Interviewer: The starting design is a 67-residue minibinder against the FAD assembly factor SdhE from Rhodobacterales.

The target sequence is: MMPETSDTRIKRLKMRSMRRGIKEMDIILSAYADNSLAQMSESDITLYDTLLNENDQDLYSWVTGQTVPPEKFTDMLADIAQTFQK

The binder starts as: SVPFKIRRAGIHLYIISKLAEDPEDYKKFKKLFNEFIEAVKRGDDEKIKKTFEKLEKEYDKIIKKNQ

The predicted pose of the binder on its target:
Amino acid sequence: MMPETSDTRIKRLKMRSMRRGIKEMDIILSAYADNSLAQMSESDITLYDTLLNENDQDLYSWVTGQTVPPEKFTDMLADIAQTFQK
Amino acid sequence: SVPFKIRRAGIHLYIISKLAEDPEDYKKFKKLFNEFIEAVKRGDDEKIKKTFEKLEKEYDKIIKKNQ
């Protein structure tokens, strides 16, 4: 199977951002993907791809600051949360 | 902590802006959010706690209403 193109990867990640298991995460990740995904580096896109594999209860708890995320996601979750600050 | 409360309340305000079908629910939540932020700016710890508790209760009420 051929490697995924950058454009195909971004489309897949936008879809995965919009189609979560809880509505709060649909809303949060749709906003982040719409604002940020096209401007992210290749390494940040890969990290985001990895983040989207986590379950939605964990993602919600991490992004709202209720629990401490794995260190590899800390900066990205802070960036996501920043979307909702003025 | 206060930084946690700000982060959580801000995310909740955005979620309600997208989710609440009754526009009065958003207006009420926004008003309470502004009271919370004013308390944070003043460093009024008792008011910060009280308004954050109200924000948490109001959020849960609105989410249940829009399930």

How does it sit on the target?

Designer: All the structures and outcomes here are computed predictions of the interface, not measurements. The binder lays its first helix across a mostly helical patch. Binder I11 rests against target I28, V63, T64 and F84, while binder Y14, I15, K18 and L19 gather around target I27. Binder R7 hydrogen-bonds to the backbone of target W62 and V63, binder H12 bonds to target Y60, and binder F4 lies on the target loop at G65 and Q66.

Interviewer: Each round makes a swap in the best design so far. Is I11→Y good or bad for predicted binding?

Designer: Bad, by a wide margin. The binder's isoleucine sits among target I28, V63, T64 and F84, a largely nonpolar cluster. With tyrosine, the binder has no reliable predicted placement, so there are no new contacts to read. The site probably lacks room for a large ring tipped with a hydroxyl. I11 stays.

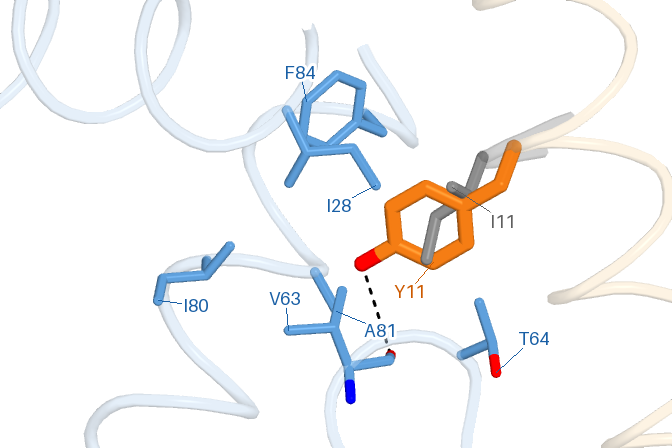
I11→Y, with the old side chain in gray, the new one in orange, and target residues including I28, V63, T64 and F84 in blue. Only one of the repeated predictions is pictured each time, with dashes for its possible hydrogen bonds; some don't hold up in repeat predictions, and the text doesn't count them.

Interviewer: Give a verdict on G10→M: tighter, looser, or the same in the prediction?

Designer: Tighter, and M10 is carried forward. Glycine has no side chain and only grazes target F84, whereas methionine lies against both F84 and Q85. Binder R7 loses its contact with target G65, but covering the open surface beside position 10 seems to outweigh that.

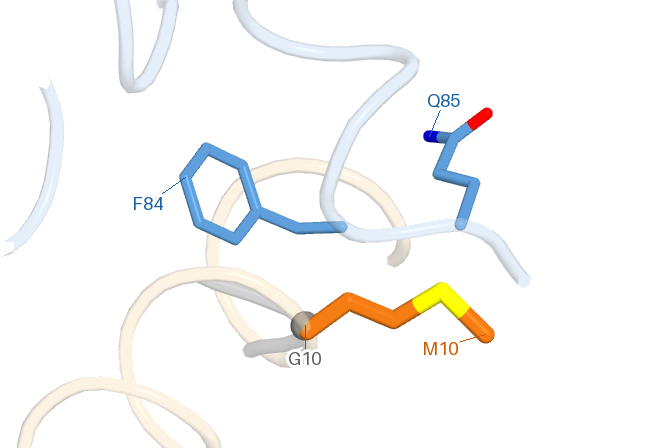
G10→M on the binder, beside target F84 and Q85.

Interviewer: True or false: R8→H would boost the binder's predicted affinity.

Designer: False; computed affinity falls sharply. In the best design so far, binder R8 hydrogen-bonds to target T64. Histidine touches target T64 and Q66 but makes no such bond. Its short, rigid ring probably cannot put a donor where the long, flexible arginine does. R8 is kept.

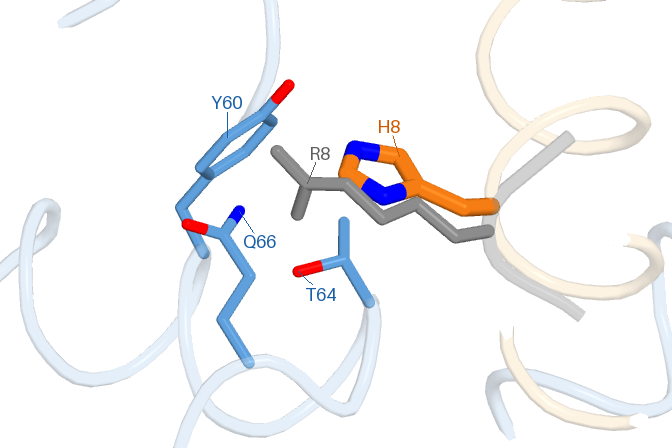
R8→H with target Y60, T64 and Q66.

Interviewer: How does modelled binding shift, if at all, with F33→Y?

Designer: It shifts downward, so F33 remains. This position is on the binder's second helix, and neither ring makes a lasting contact with the target. The contacts don't explain the loss.

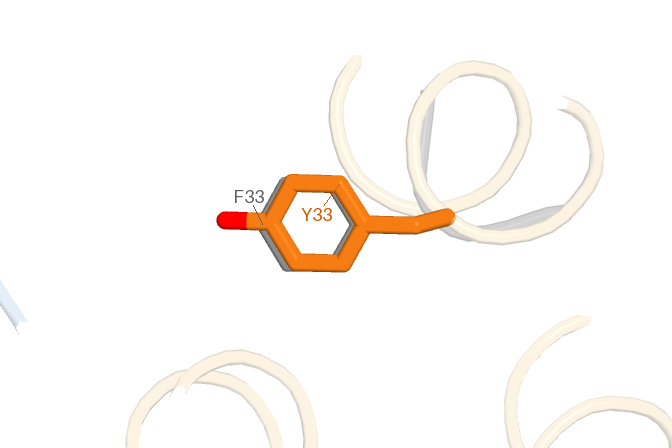
F33→Y, with no target residue near enough to draw.

Interviewer: Is I6→V a predicted upgrade over the best design so far?

Designer: No, it's a sideways move, and I6 stays. Although position 6 is on the binder's first helix, neither side chain steadily engages the target, so trimming a carbon presumably leaves the interface as it is.

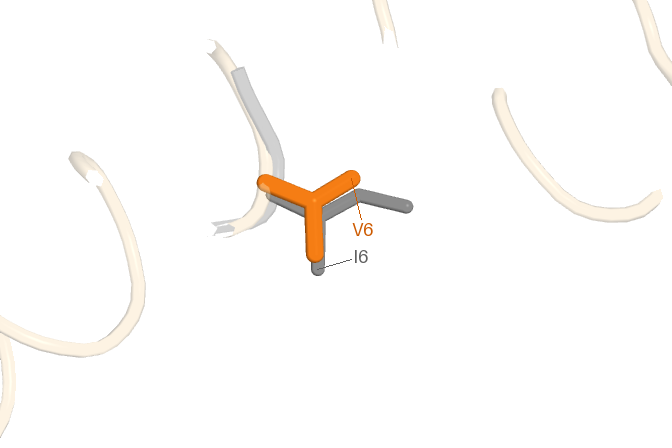
I6→V, with no target residue within drawing distance.

Interviewer: Good or bad for computed binding: I63→M?

Designer: Neither. On the binder's third helix, I63 only brushes target E24, and the longer methionine settles against it. A nonpolar side chain offers little to a charged glutamate, which may be why the closer contact brings no clear gain. The design keeps I63.

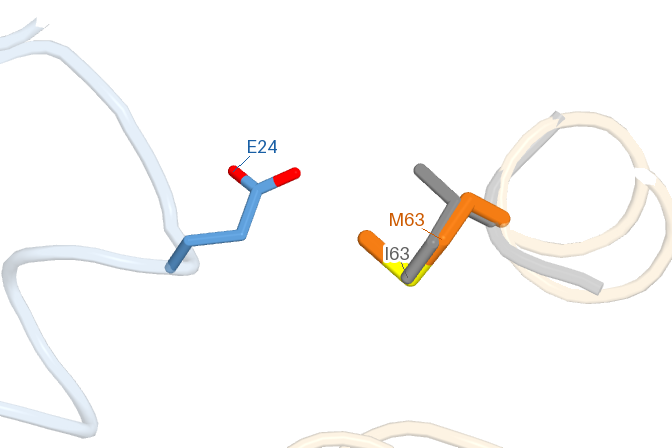
I63→M next to target E24.

Interviewer: What is the verdict on R7→W: tighter, looser, or the same?

Designer: Predicted to be much looser. Binder R7 hydrogen-bonds to the backbone of target W62 and V63 and leans on target A81. Backbone carbonyls near the end of a helix often have room for another donor, and arginine's positive tip suits them. Tryptophan leaves the complex without a dependable arrangement, plausibly because its bulky rings cannot reproduce that bonding. The swap is dropped.

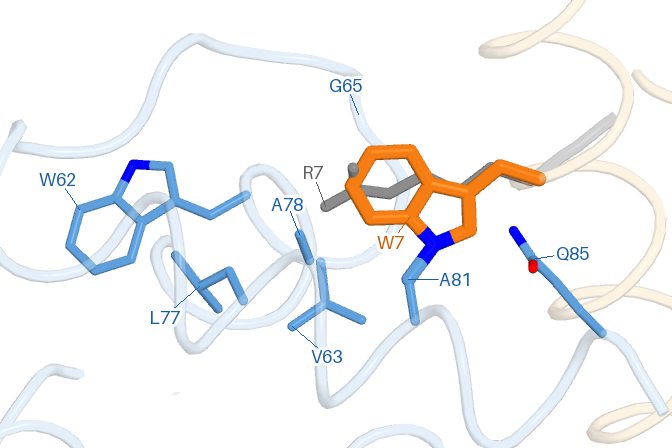
R7→W among target residues including W62, V63, G65 and A81.

Interviewer: True or false: R7→N would raise the expected affinity.

Designer: False; it is expected to drop a long way. Asparagine still bonds to the backbone of target V63, but the bond to W62 and the contact with A81 are gone. Being a donor is apparently not enough without arginine's reach, broad tip or charge. R7 stays.

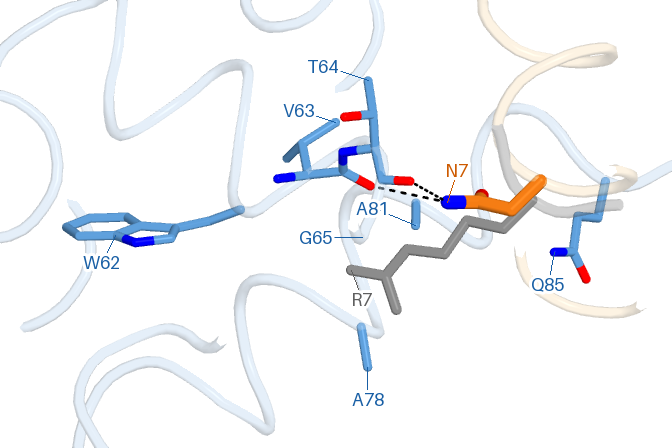
R7→N with target W62, V63, A81 and their neighbours.

Interviewer: Can you tell me whether binding moves with Y14→R?

Designer: It moves steeply downward in the prediction, so Y14 is retained. The binder's tyrosine covers target I27, A31 and F84. Arginine gives up I27 and A31, bonding instead to the backbone of F84 and lying against F84 and K86.

The change also spreads. Binder F4 picks up target Q66, binder I15 reaches target F84, and binder Y59 bonds to target E24. Meanwhile binder R7, M10 and I11 lose their contacts with target A81, F84 and I28, respectively. My reading is that the new contacts cannot repay the disturbed nonpolar packing at the centre.

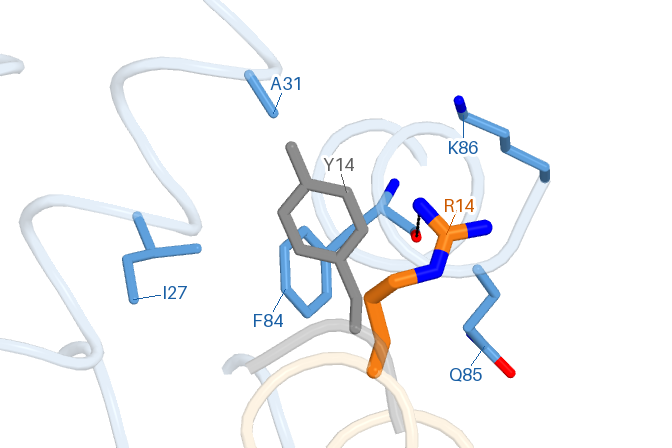
Y14→R with target I27, A31, F84, Q85 and K86.

Interviewer: Would Y59→F be an upgrade for binding?

Designer: No, the prediction puts it about level, and Y59 stays. This tyrosine on the binder's third helix hydrogen-bonds to target Y60. Phenylalanine lacks the hydroxyl and only skims target E24 and Y60. The bond seems to add little, as often happens when water can serve either partner about as well.

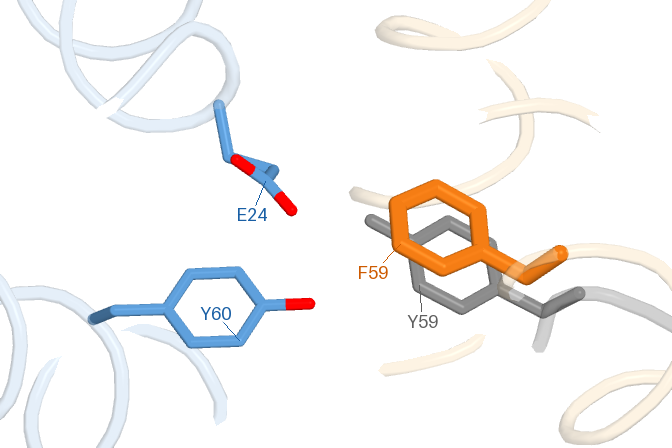
Y59→F near target E24 and Y60.

Interviewer: Is R7→Y good or bad for binding?

Designer: Very bad, as modelled. Where the binder's arginine holds the backbone of target W62 and V63 and touches A81, the tyrosine variant finds no trustworthy position on the target. A neutral hydroxyl on a stiff ring is likely a poor substitute for arginine's flexible, charged set of donors. R7 remains.

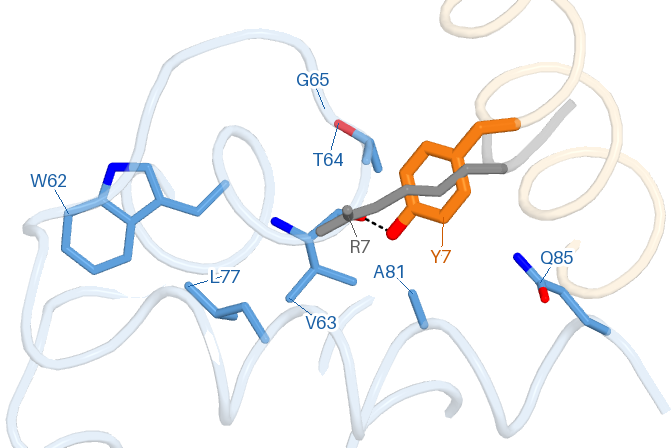
R7→Y beside target residues including W62, V63, T64 and A81.

Interviewer: Your verdict on R7→K: tighter, looser, or unchanged?

Designer: Far looser in the computed complex, so the arginine is kept. Lysine rests against target T64 and A81 but makes no bond to the backbone of W62 or V63. It preserves the positive charge and much of the length, which suggests that the site depends on arginine's flat guanidinium group bridging neighbouring carbonyls.

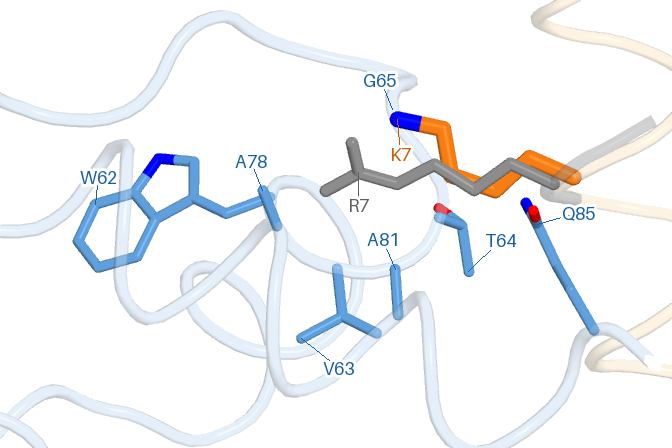
R7→K with target W62, V63, T64, A81 and nearby residues.

Interviewer: True or false: Y14→F would improve affinity in the model.

Designer: False; modelled affinity goes down a great deal. Phenylalanine meets the same target residues as tyrosine, I27, A31 and F84, so the contacts don't account for the drop. The hydroxyl is the only chemical difference and appears to matter, though it has no evident bonding partner on the target. Y14 stays.

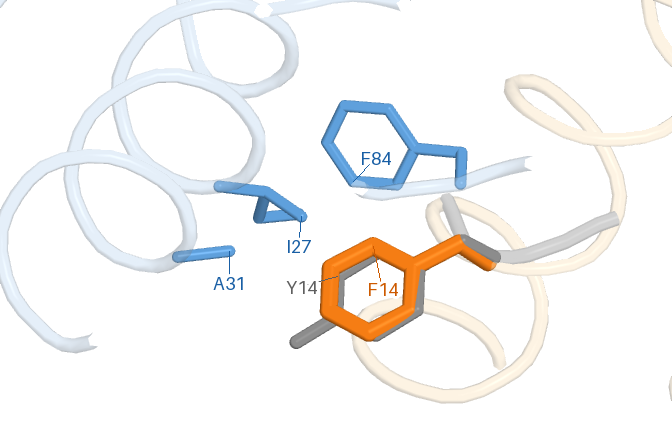
Y14→F against target I27, A31 and F84.

Interviewer: What happens to binding, if anything, with I11→V?

Designer: It is predicted to shift far downward. In the best design so far, binder I11 touches target I28, V63, T64, A81 and F84. Valine, a carbon shorter, keeps the others but no longer reaches A81, while binder R7 regains target G65. Taken with the tyrosine round, this points to a closely fitted site that valine underfills and tyrosine overfills. I11 is retained.

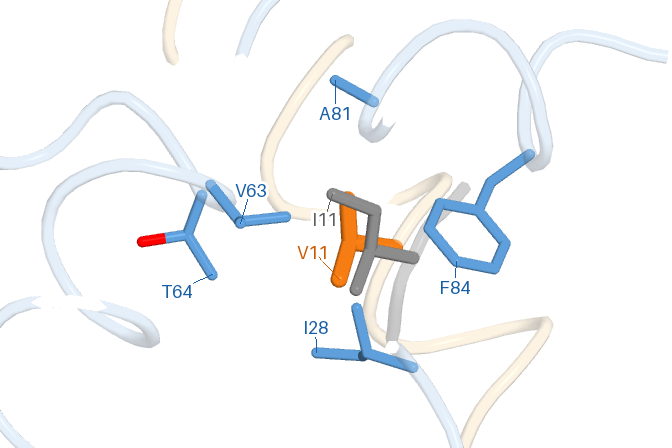
I11→V amid target I28, V63, T64, A81 and F84.

Interviewer: Is L19→Y an upgrade over the best design so far?

Designer: No, it's a large predicted downgrade, and L19 stays. The leucine, far along the binder's first helix, sits against target I27. Tyrosine keeps that contact and adds target K23, so the contacts alone give no reason for the loss. Perhaps the larger ring fits less comfortably against I27. Touching more of the target need not improve a design.

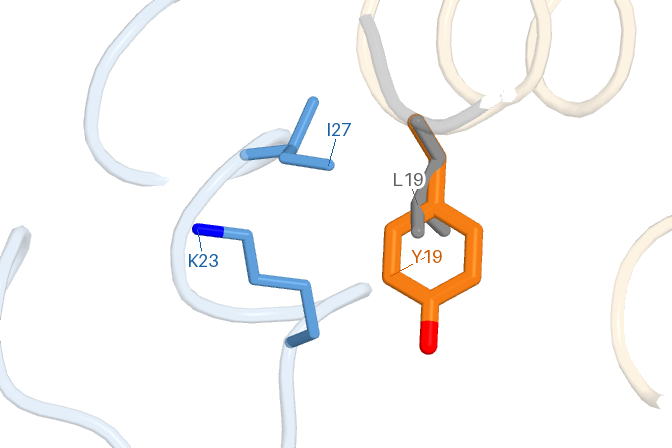
L19→Y alongside target K23 and I27.

Interviewer: Good or bad for expected binding: R8→S?

Designer: Bad, so R8 remains. Serine can form hydrogen bonds, but here it hardly reaches target T64, and arginine's bond to that residue disappears. Histidine loses the same bond, which makes it a likely shared cause, although that doesn't explain why serine costs less.

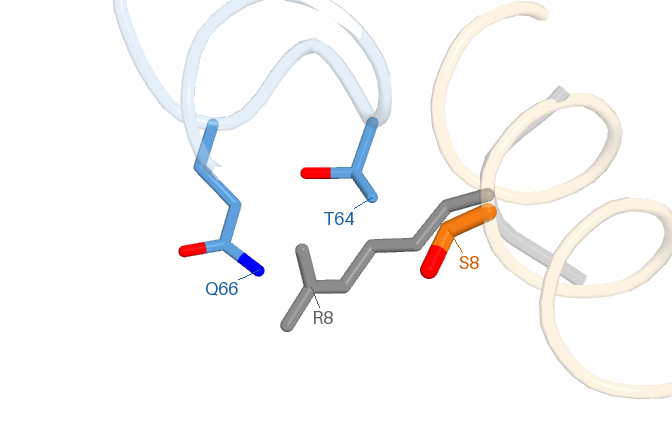
R8→S with target T64 and Q66.

Interviewer: Give a verdict on M10→N: tighter, looser, or the same?

Designer: Tighter, by the prediction, and N10 becomes part of the best design so far. Asparagine lies against target F84 and Q85 just as methionine does. Elsewhere, K30 on the binder's second helix comes near target K86, a pairing of like charges that would not be expected to help. The contacts therefore leave the gain unexplained. With glycine behind both, I infer that this spot benefits from a side chain, and that a compact polar one may better suit the neighbouring target glutamine.

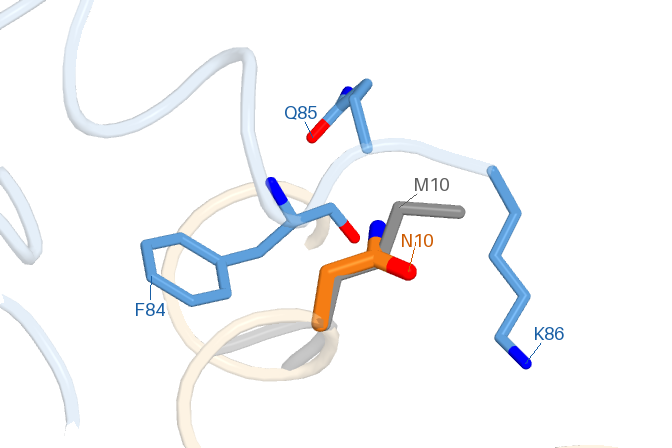
M10→N beside target F84, Q85 and K86.

Interviewer: True or false: with N10 in place, R8→H would boost predicted affinity.

Designer: False; predicted affinity again falls heavily. Binder R8 now hydrogen-bonds to both target T64 and Q66, as well as resting on T64. Histidine touches both and bonds to neither, and binder I11 loses its contact with target A81. The preference for arginine holds with either methionine or asparagine at position 10, and R8 is kept.

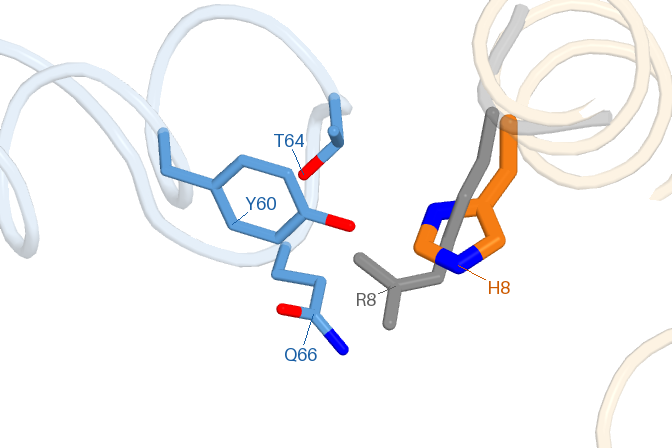
R8→H in the N10 binder, with target Y60, T64 and Q66.

Interviewer: And how does binding shift, if at all, with I6→V on this design?

Designer: It doesn't shift appreciably in the model. Isoleucine and valine each make only glancing contact with target Q85, probably too little for their difference in size to matter. I6 stays.

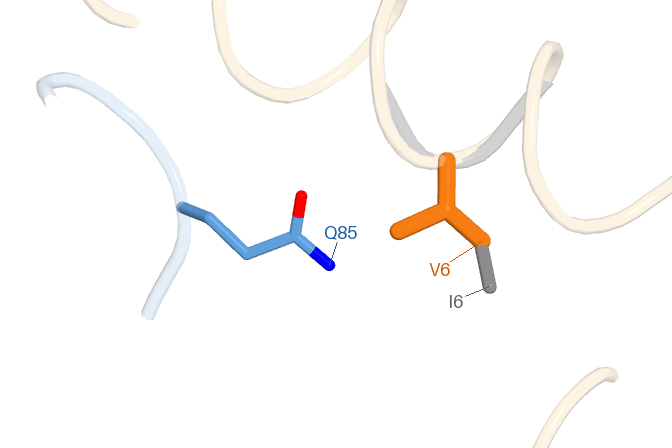
I6→V near target Q85.

Interviewer: Which design comes out best overall?

Designer: The starting binder with G10→N, reached by way of methionine. It is predicted to bind far better than the start, and its interface is modelled with confidence.

Its sequence is: SVPFKIRRANIHLYIISKLAEDPEDYKKFKKLFNEFIEAVKRGDDEKIKKTFEKLEKEYDKIIKKNQ

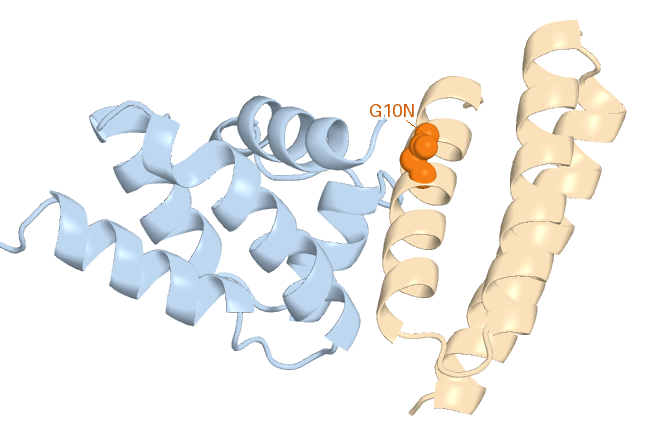
The whole final complex, with the target in pale blue, the binder in pale orange, and the changed side chain, N10, as orange spheres.

Interviewer: So what does this target want from a binder?

Designer: The predictions favor a helix with a closely fitted nonpolar centre and long hydrogen-bond donors beside it. That means isoleucine at binder position 11, filling the space among target I28, V63, T64, A81 and F84, with tyrosine at 14 over target I27, A31 and F84, and leucine at 19 against target I27. They favor arginine at binder position 7 for the backbone of target W62 and V63, and arginine at 8 for target T64 and Q66. Binder position 10 does better with a side chain that reaches target F84 and Q85, and asparagine is the best of those tried.

Binder F4, H12, I15 and K18 also meet the target, but their preferences are untested. Binder positions 6, 59 and 63 tolerate the conservative swaps tried, whereas F33→Y is disfavored despite lying away from the interface. Above all, the predictions argue against changing the size of binder I11, giving up the arginines' hydrogen bonds, or assuming that a close relative will do at the centre: lysine at 7, valine at 11 and phenylalanine at 14 each carry a large predicted cost.